# Nanobody design against an Oxalobacteraceae response regulatory domain-containing protein

Target sequence: MPTILIAEDNLDAMESLTEVLRTEGYAVLAAQDGQVAIEIAKVFKPDVVLTDIDMPNLDGLSLCFQIKANADLANIPVVLLSGRLPIYQPEGVFDVIQKPMLIEEVLSSVRAAVRHSKTSRMESEICTS

Starting nanobody, numbered sequentially along the chain: QVQLQESGGGLVQAGGSLRLSCAKSGRPFSNYYMGWFRQAPGKEREFVAAIVMDTGLTNYADSVKGRFTILRDKGMNTAYLQMNSLEPEDTAVYYCAALDMSVSSYSESFFWGQGTQVTVSS

Predicted starting complex, target first:
């Protein structure tokens, strides 16, 4: 069962995203803080990180950079949710979804990220074994 | 004050089994995980297993997959680590950990137990 880590400080948005992703058959982990999200990722190694950009303390761009800077986590695709336009797609970001977002945009991006994560993990395991 | 009460360690022969437990007390956590890390002499502390207390989602280190099972009793805020087919390489101090996933202050979200010795003799 693919596991999605959601980083989102708004509880209503968090619950809505969690419900949508669980209905699609994903396991969901949730964090309201980017530093908490990093520690969850270290332990549970999610298949995808879905994060809002605008979070207090540690924003979604900073979260993405920290994930990519950690060798054990760098292969995990990060999908950003953005209320900013135009937004550049930083190196290492798998996808950016503009707000207001459609549920189908989120699901399409997460499906693609999950496929990418499975391929990347298989390639890494083959190289090390 | 959050406290993690650990039990269940000891000495066992290779191939044997032990069960560790860890009970959390103090302020309630609505969304958290519990787990174990271990540290053998002269080595760094390494992840063993973890469980999300609300959902039951688990993960294991590769070195223990198929031999160790992590379980929880959500109502008692307690996790258990069933360790089967123990090998001398499993000898370590095992530390229970809990992470409150619903707070934004990392320094107040992560808690450790005192550690319990597991010794596997050949």
């Amino acid at each position: 069962m693919p596991t999605i880590l959601i980083a989102e400080d708004n509880l209503d948005a968090m619950e809505s995203l969690t419900e949508v992703l669980r209905t699609e058959g994903y396991a969901v982990l949730a964090a309201q803080d980017g530093q908490v999200a990093i520690e969850i990722a270290k332990v549970f190694k999610p298949d995808v990180v879905l994060t809002d950009i605008d979070m207090p303390n540690l924003d979604g761009l900073s979260l993405c950079f920290q994930i990519k800077a950690n060798a054990d986590l760098a292969n995990i695709p990060v999908v950003l949710l953005s209320g900013r336009l135009p937004i550049y797609q930083p190196e290492g970001v798998f996808d950016v979804i503009q707000k207001p977002m459609l549920i189908e945009e989120v699901l399409s991006s997460v499906r693609a990220a999950v496929r990418h994560s499975k391929t990347s993990r298989m390639e890494s395991e083959i190289c090390t074994s | 004050q959050v406290q993690l009460q650990e039990s269940g360690g000891g000495l066992v022969q290779a191939g044997g089994s032990l069960r560790l437990s860890c009970a959390k007390s103090g302020r309630p956590f609505s969304n958290y995980y519990m787990g174990w890390f271990r540290q053998a002499p002269g080595k760094e502390r390494e992840f063993v297993a973890a469980i999300v207390m609300d959902t039951g989602l688990t993960n294991y280190a590769d070195s223990v997959k198929g031999r160790f099972t992590i379980l929880r009793d959500k109502g008692m805020n307690t996790a258990y680590l069933q360790m089967n087919s123990l090998e001398p390489e499993d000898t370590a101090v095992y530390y229970c950990a809990a992470l409150d996933m619903s707070v934004s202050s990392y320094s107040e979200s992560f808690f450790w137990g005192q550690g319990t010795q597991v010794t596997v003799s050949s």

All structures and effects on binding described here were predicted by computation, not measured.

## Design 1: S104P

Binder S104, in CDR3, lay at the edge of contact with target D33 and N57. For the S104P variant, the predicted strength of binding shrank, and the start remained the working design. No reliable pose emerged. Proline removes the backbone NH and restricts the loop, which may have disturbed its fit.

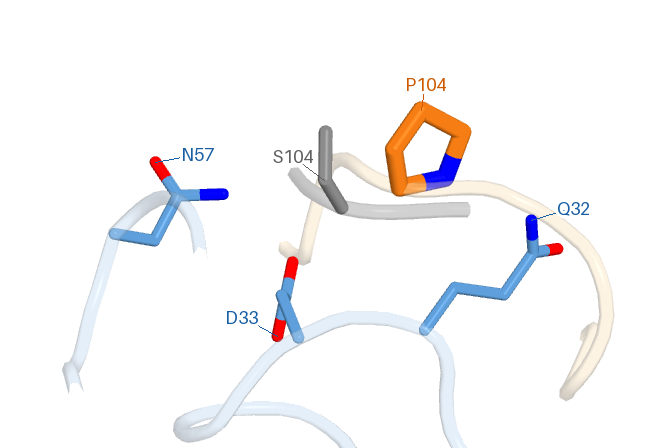
S104P near target Q32, D33 and N57, with the old side chain in gray, the new one in orange and target residues in blue. Throughout, dashed lines are the polar contacts of just the one model drawn; a bond that most other predictions lack is treated as absent in the text.

## Design 2: T55R

Binder T55, in CDR2, only grazed target R22. The binder bearing T55R was predicted to stick far worse than the working design and was dropped. Its placement was uncertain, but a long, positive side chain near R22 would plausibly be repelled.

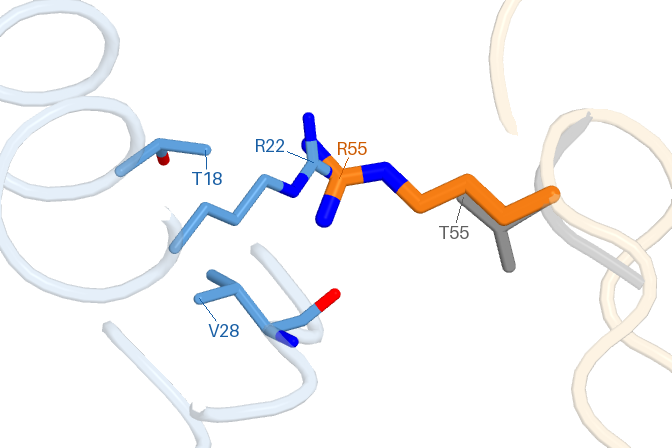
T55R overlaid on the earlier pose, near target T18, R22 and V28.

## Design 3: L99F

Binder L99, in CDR3, packed against I40 on a target helix. The L99F variant's computed affinity rose far above that of the start, and it became the working design. F99 reached target V36 and E39 as well as I40, and binder F110 also came to rest against E39. The larger ring probably covered more of the helix face.

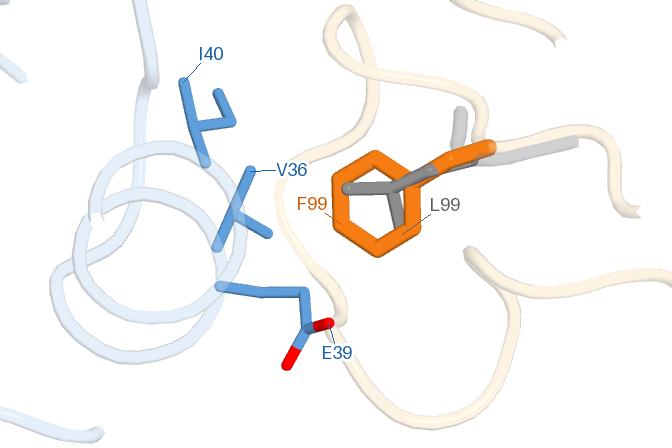
L99F with target V36, E39 and I40.

## Design 4: Y106S

Binder Y106, in CDR3, lay against Q35 and E39 of the same helix. Y106S brought a predicted gain in complex formation and was carried forward.

S106 barely reached target N57, but neighboring binder S105 now hydrogen-bonded to target D33 through both backbone and side chain, and packed against Q35. Binder S104 lost a backbone hydrogen bond to target N57, and F110 left E39. Removing the ring may have let CDR3 settle against the target's polar loop around D33.

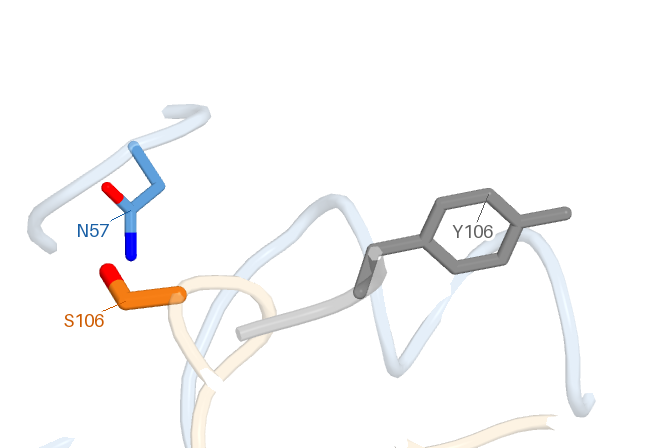
Y106S near target N57, with the old binder overlaid on the new pose.

## Design 5: L57K and S106Y

Binder L57, in CDR2, packed against target L29 and F44, while binder S106 skimmed target N57. Together, L57K and S106Y were a large predicted setback, and neither was kept. The complex could not be modelled with confidence. Lysine put a charge at a hydrophobic patch and tyrosine undid the previous gain, so either or both may have been responsible.

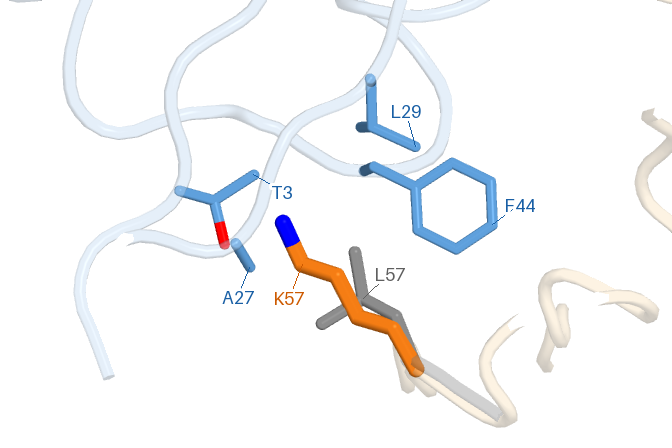
L57K overlaid on the earlier pose, near target T3, A27, L29 and F44.

## Design 6: F99V

In the working design, binder F99 rested on target V36 and E39. F99V appeared to leave modelled affinity much lower and was discarded. No dependable pose was found. Valine is hydrophobic but probably too short to span the helix surface that phenylalanine covered.

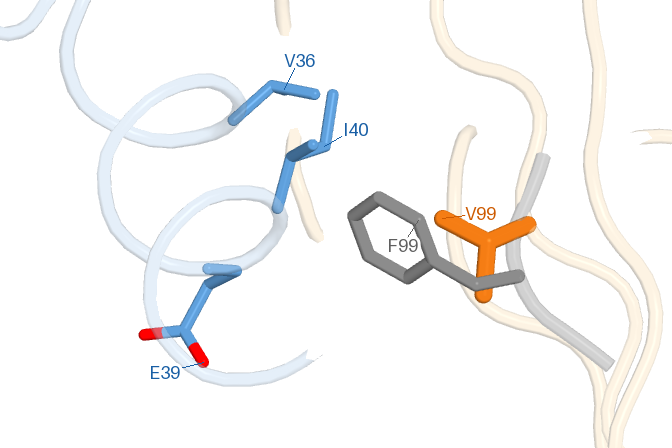
F99V with target V36, E39 and I40.

## Design 7: F99D

The same binder ring, lying on target V36 and E39, was replaced with aspartate. For F99D, the predicted strength of binding fell sharply, so F99 stayed. The pose was unresolved. Aspartate likely gave up the nonpolar packing while bringing a negative charge close to E39.

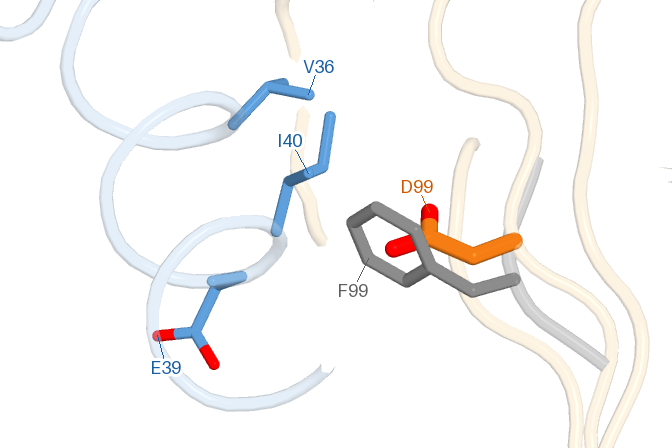
F99D with target V36, E39 and I40.

## Design 8: L57F

Binder L57 bridged L29 on a target strand and F44 on the helix. The binder bearing L57F was expected to stick far worse than the working design and was set aside. F57 still touched both residues and added target T3, so the contacts alone did not explain the loss. The rigid ring may have fitted the space poorly.

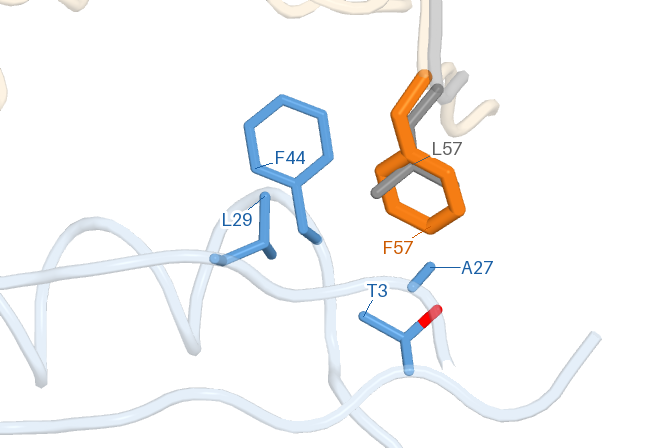
L57F with target T3, A27, L29 and F44.

## Design 9: L57I

Binder L57, against target L29 and F44, was exchanged for its isomer isoleucine. The variant's predicted affinity sank below that of the working design, and leucine was retained. I57 kept both partners and also met target A27. With no contact lost, the cause was unclear, though branching nearer the backbone may have made the packing less comfortable.

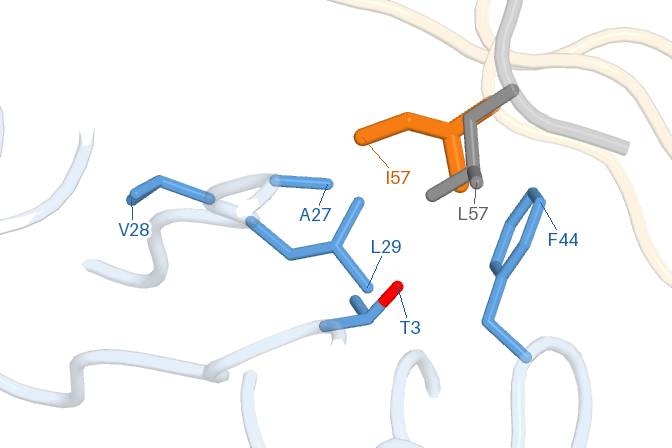
L57I with target T3, A27, V28, L29 and F44.

## Design 10: L57D

Aspartate replaced binder L57 at its contact with target L29 and F44. The computed consequence for complex formation was a large loss, and the edit was dropped. No trustworthy pose resulted. Burying a carboxylate against these nonpolar residues would probably cost its hydration with little in return.

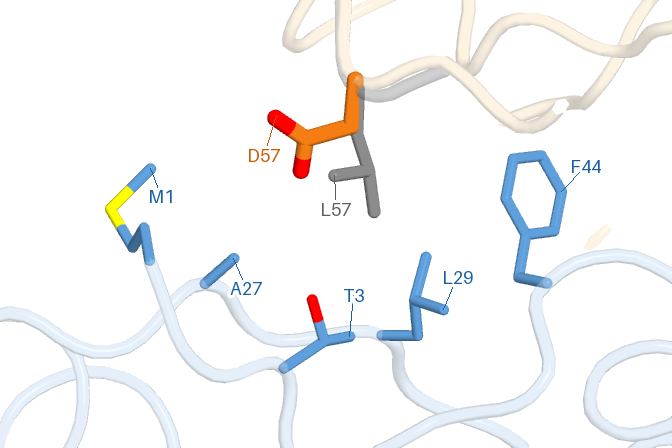
L57D overlaid on the earlier pose, near target T3, A27, L29 and F44.

## Design 11: Y33F and S104T

Binder Y33, in CDR1, packed against target V43 and F44, and binder S104 lightly brushed target Q32, D33, V36 and N57. Y33F with S104T was a predicted improvement, and both edits entered the working design.

F33 and T104 kept the same partners, so the contacts offered no clear explanation. Losing a hydroxyl may have suited the hydrophobic patch, or threonine may have steadied CDR3. Neither edit was tested alone.

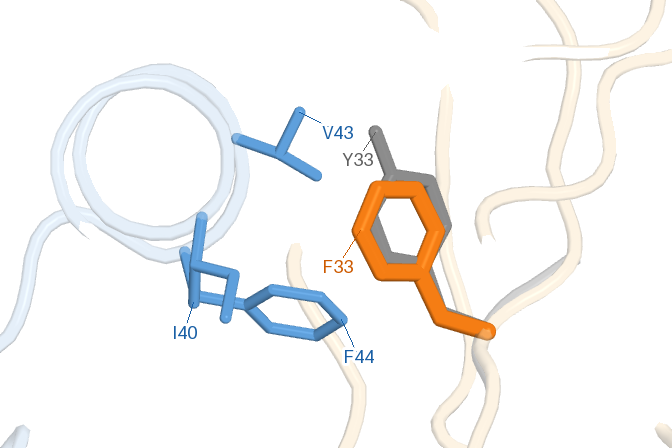
Y33F with target I40, V43 and F44.

## Design 12: S106F

Binder S106 now formed a hydrogen bond with target N57. S106F seemed to leave predicted affinity lower and was not kept.

F106 packed against target Q35 and E39, as tyrosine had, and binder T104 gained a backbone hydrogen bond to target N57. However, binder S105 lost its hydrogen bonds to target D33, and binder S102 lost its backbone bond to Q32. This mirrored design 4, suggesting that a ring here came at the expense of more useful polar contacts.

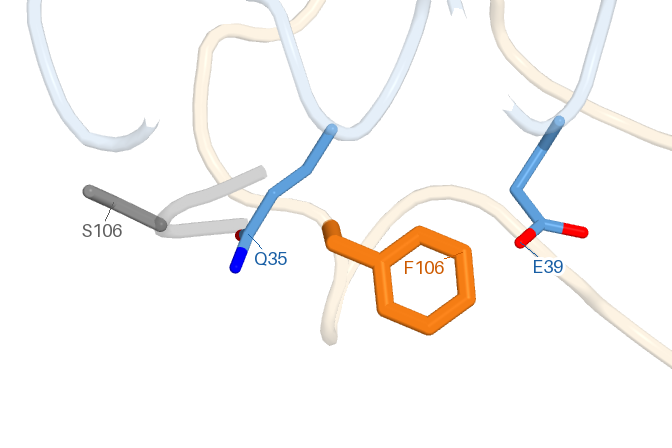
S106F with target Q35 and E39, with the old binder overlaid on the new pose.

## Design 13: L57R and N59S

Binder L57 sat on target L29 and F44, while binder N59, also in CDR2, hydrogen-bonded to the backbone of target V43 and packed against F44. With L57R and N59S, the predicted strength of binding dropped steeply, and both were discarded. The binder could not be placed reliably. Arginine's charge probably suited the patch poorly, and serine may have been too short to replace asparagine, but their effects could not be separated.

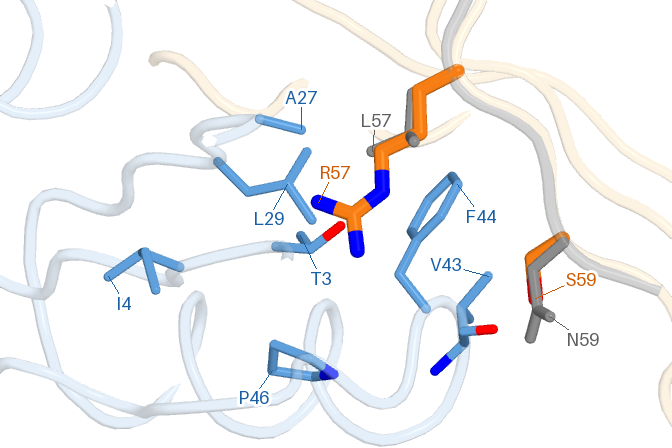
L57R and N59S overlaid on the earlier pose, near target A27, L29, V43 and F44.

## Design 14: A50M

Binder A50, at the base of CDR2, packed against target F44. The binder bearing A50M was predicted to stick far worse than the working design, so alanine stayed. No convincing pose was obtained. F44 was already surrounded by binder F33, V52, L57 and N59, which likely left no room for methionine.

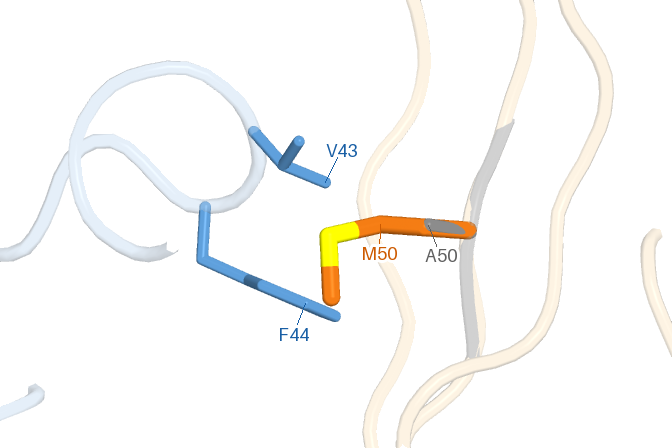
A50M overlaid on the earlier pose, near target V43 and F44.

## Design 15: N59E

Binder N59 touched target F44 and hydrogen-bonded to the V43 backbone. The N59E variant's computed affinity stayed about level with the working design, which was left unchanged. E59 lost the hydrogen bond but still packed against F44, suggesting that the bond was dispensable.

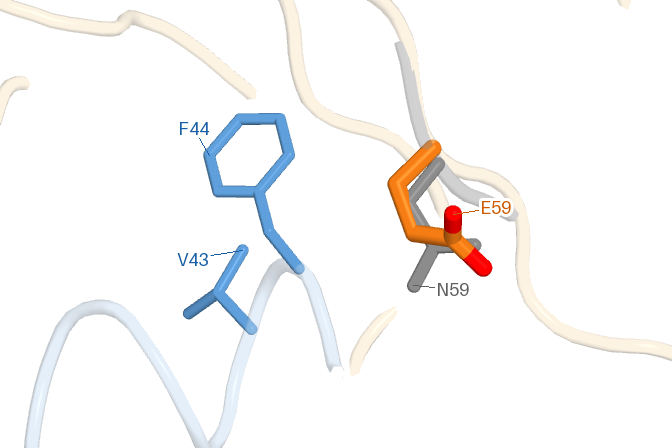
N59E with target V43 and F44.

## The best design and what the target wants

Design 11 was the best overall, carrying Y33F, L99F, S104T and Y106S. Its interface was modelled with confidence, and it was predicted to bind far better than the start.

Final sequence: QVQLQESGGGLVQAGGSLRLSCAKSGRPFSNYFMGWFRQAPGKEREFVAAIVMDTGLTNYADSVKGRFTILRDKGMNTAYLQMNSLEPEDTAVYYCAAFDMSVTSSSESFFWGQGTQVTVSS

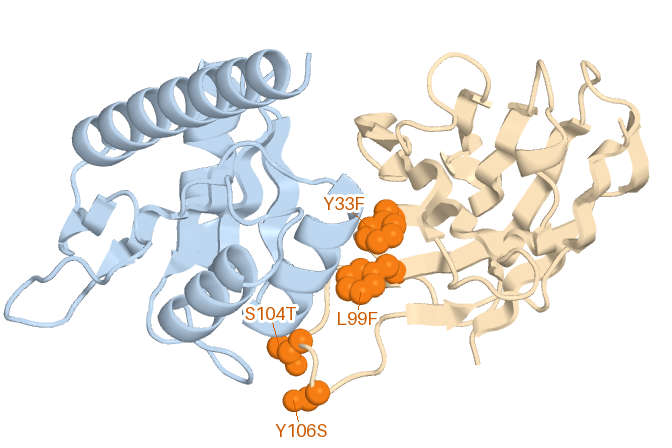
The final complex, with the target in pale blue, the binder in pale orange and side chains that differ from the start as orange spheres.

The predictions favored close hydrophobic packing around target V43 and F44, supplied by binder F33, F47, A50, V52 and L57. Alanine was preferred to methionine at binder position 50, and leucine beat even other hydrophobic residues at 57, against target L29 and F44. Position 59 accepted asparagine or glutamate.

Along target V36, E39 and I40, they favored a large aromatic side chain at binder position 99, with M101 also covering I40. At target Q32, D33 and N57, they favored hydrogen bonds from binder S102, S105 and S106, with a small polar residue at 106.

The predictions argued against valine or aspartate at binder position 99, charge at 57, bulk at 50, a ring at 106, proline at 104 and arginine at 55, beside target R22.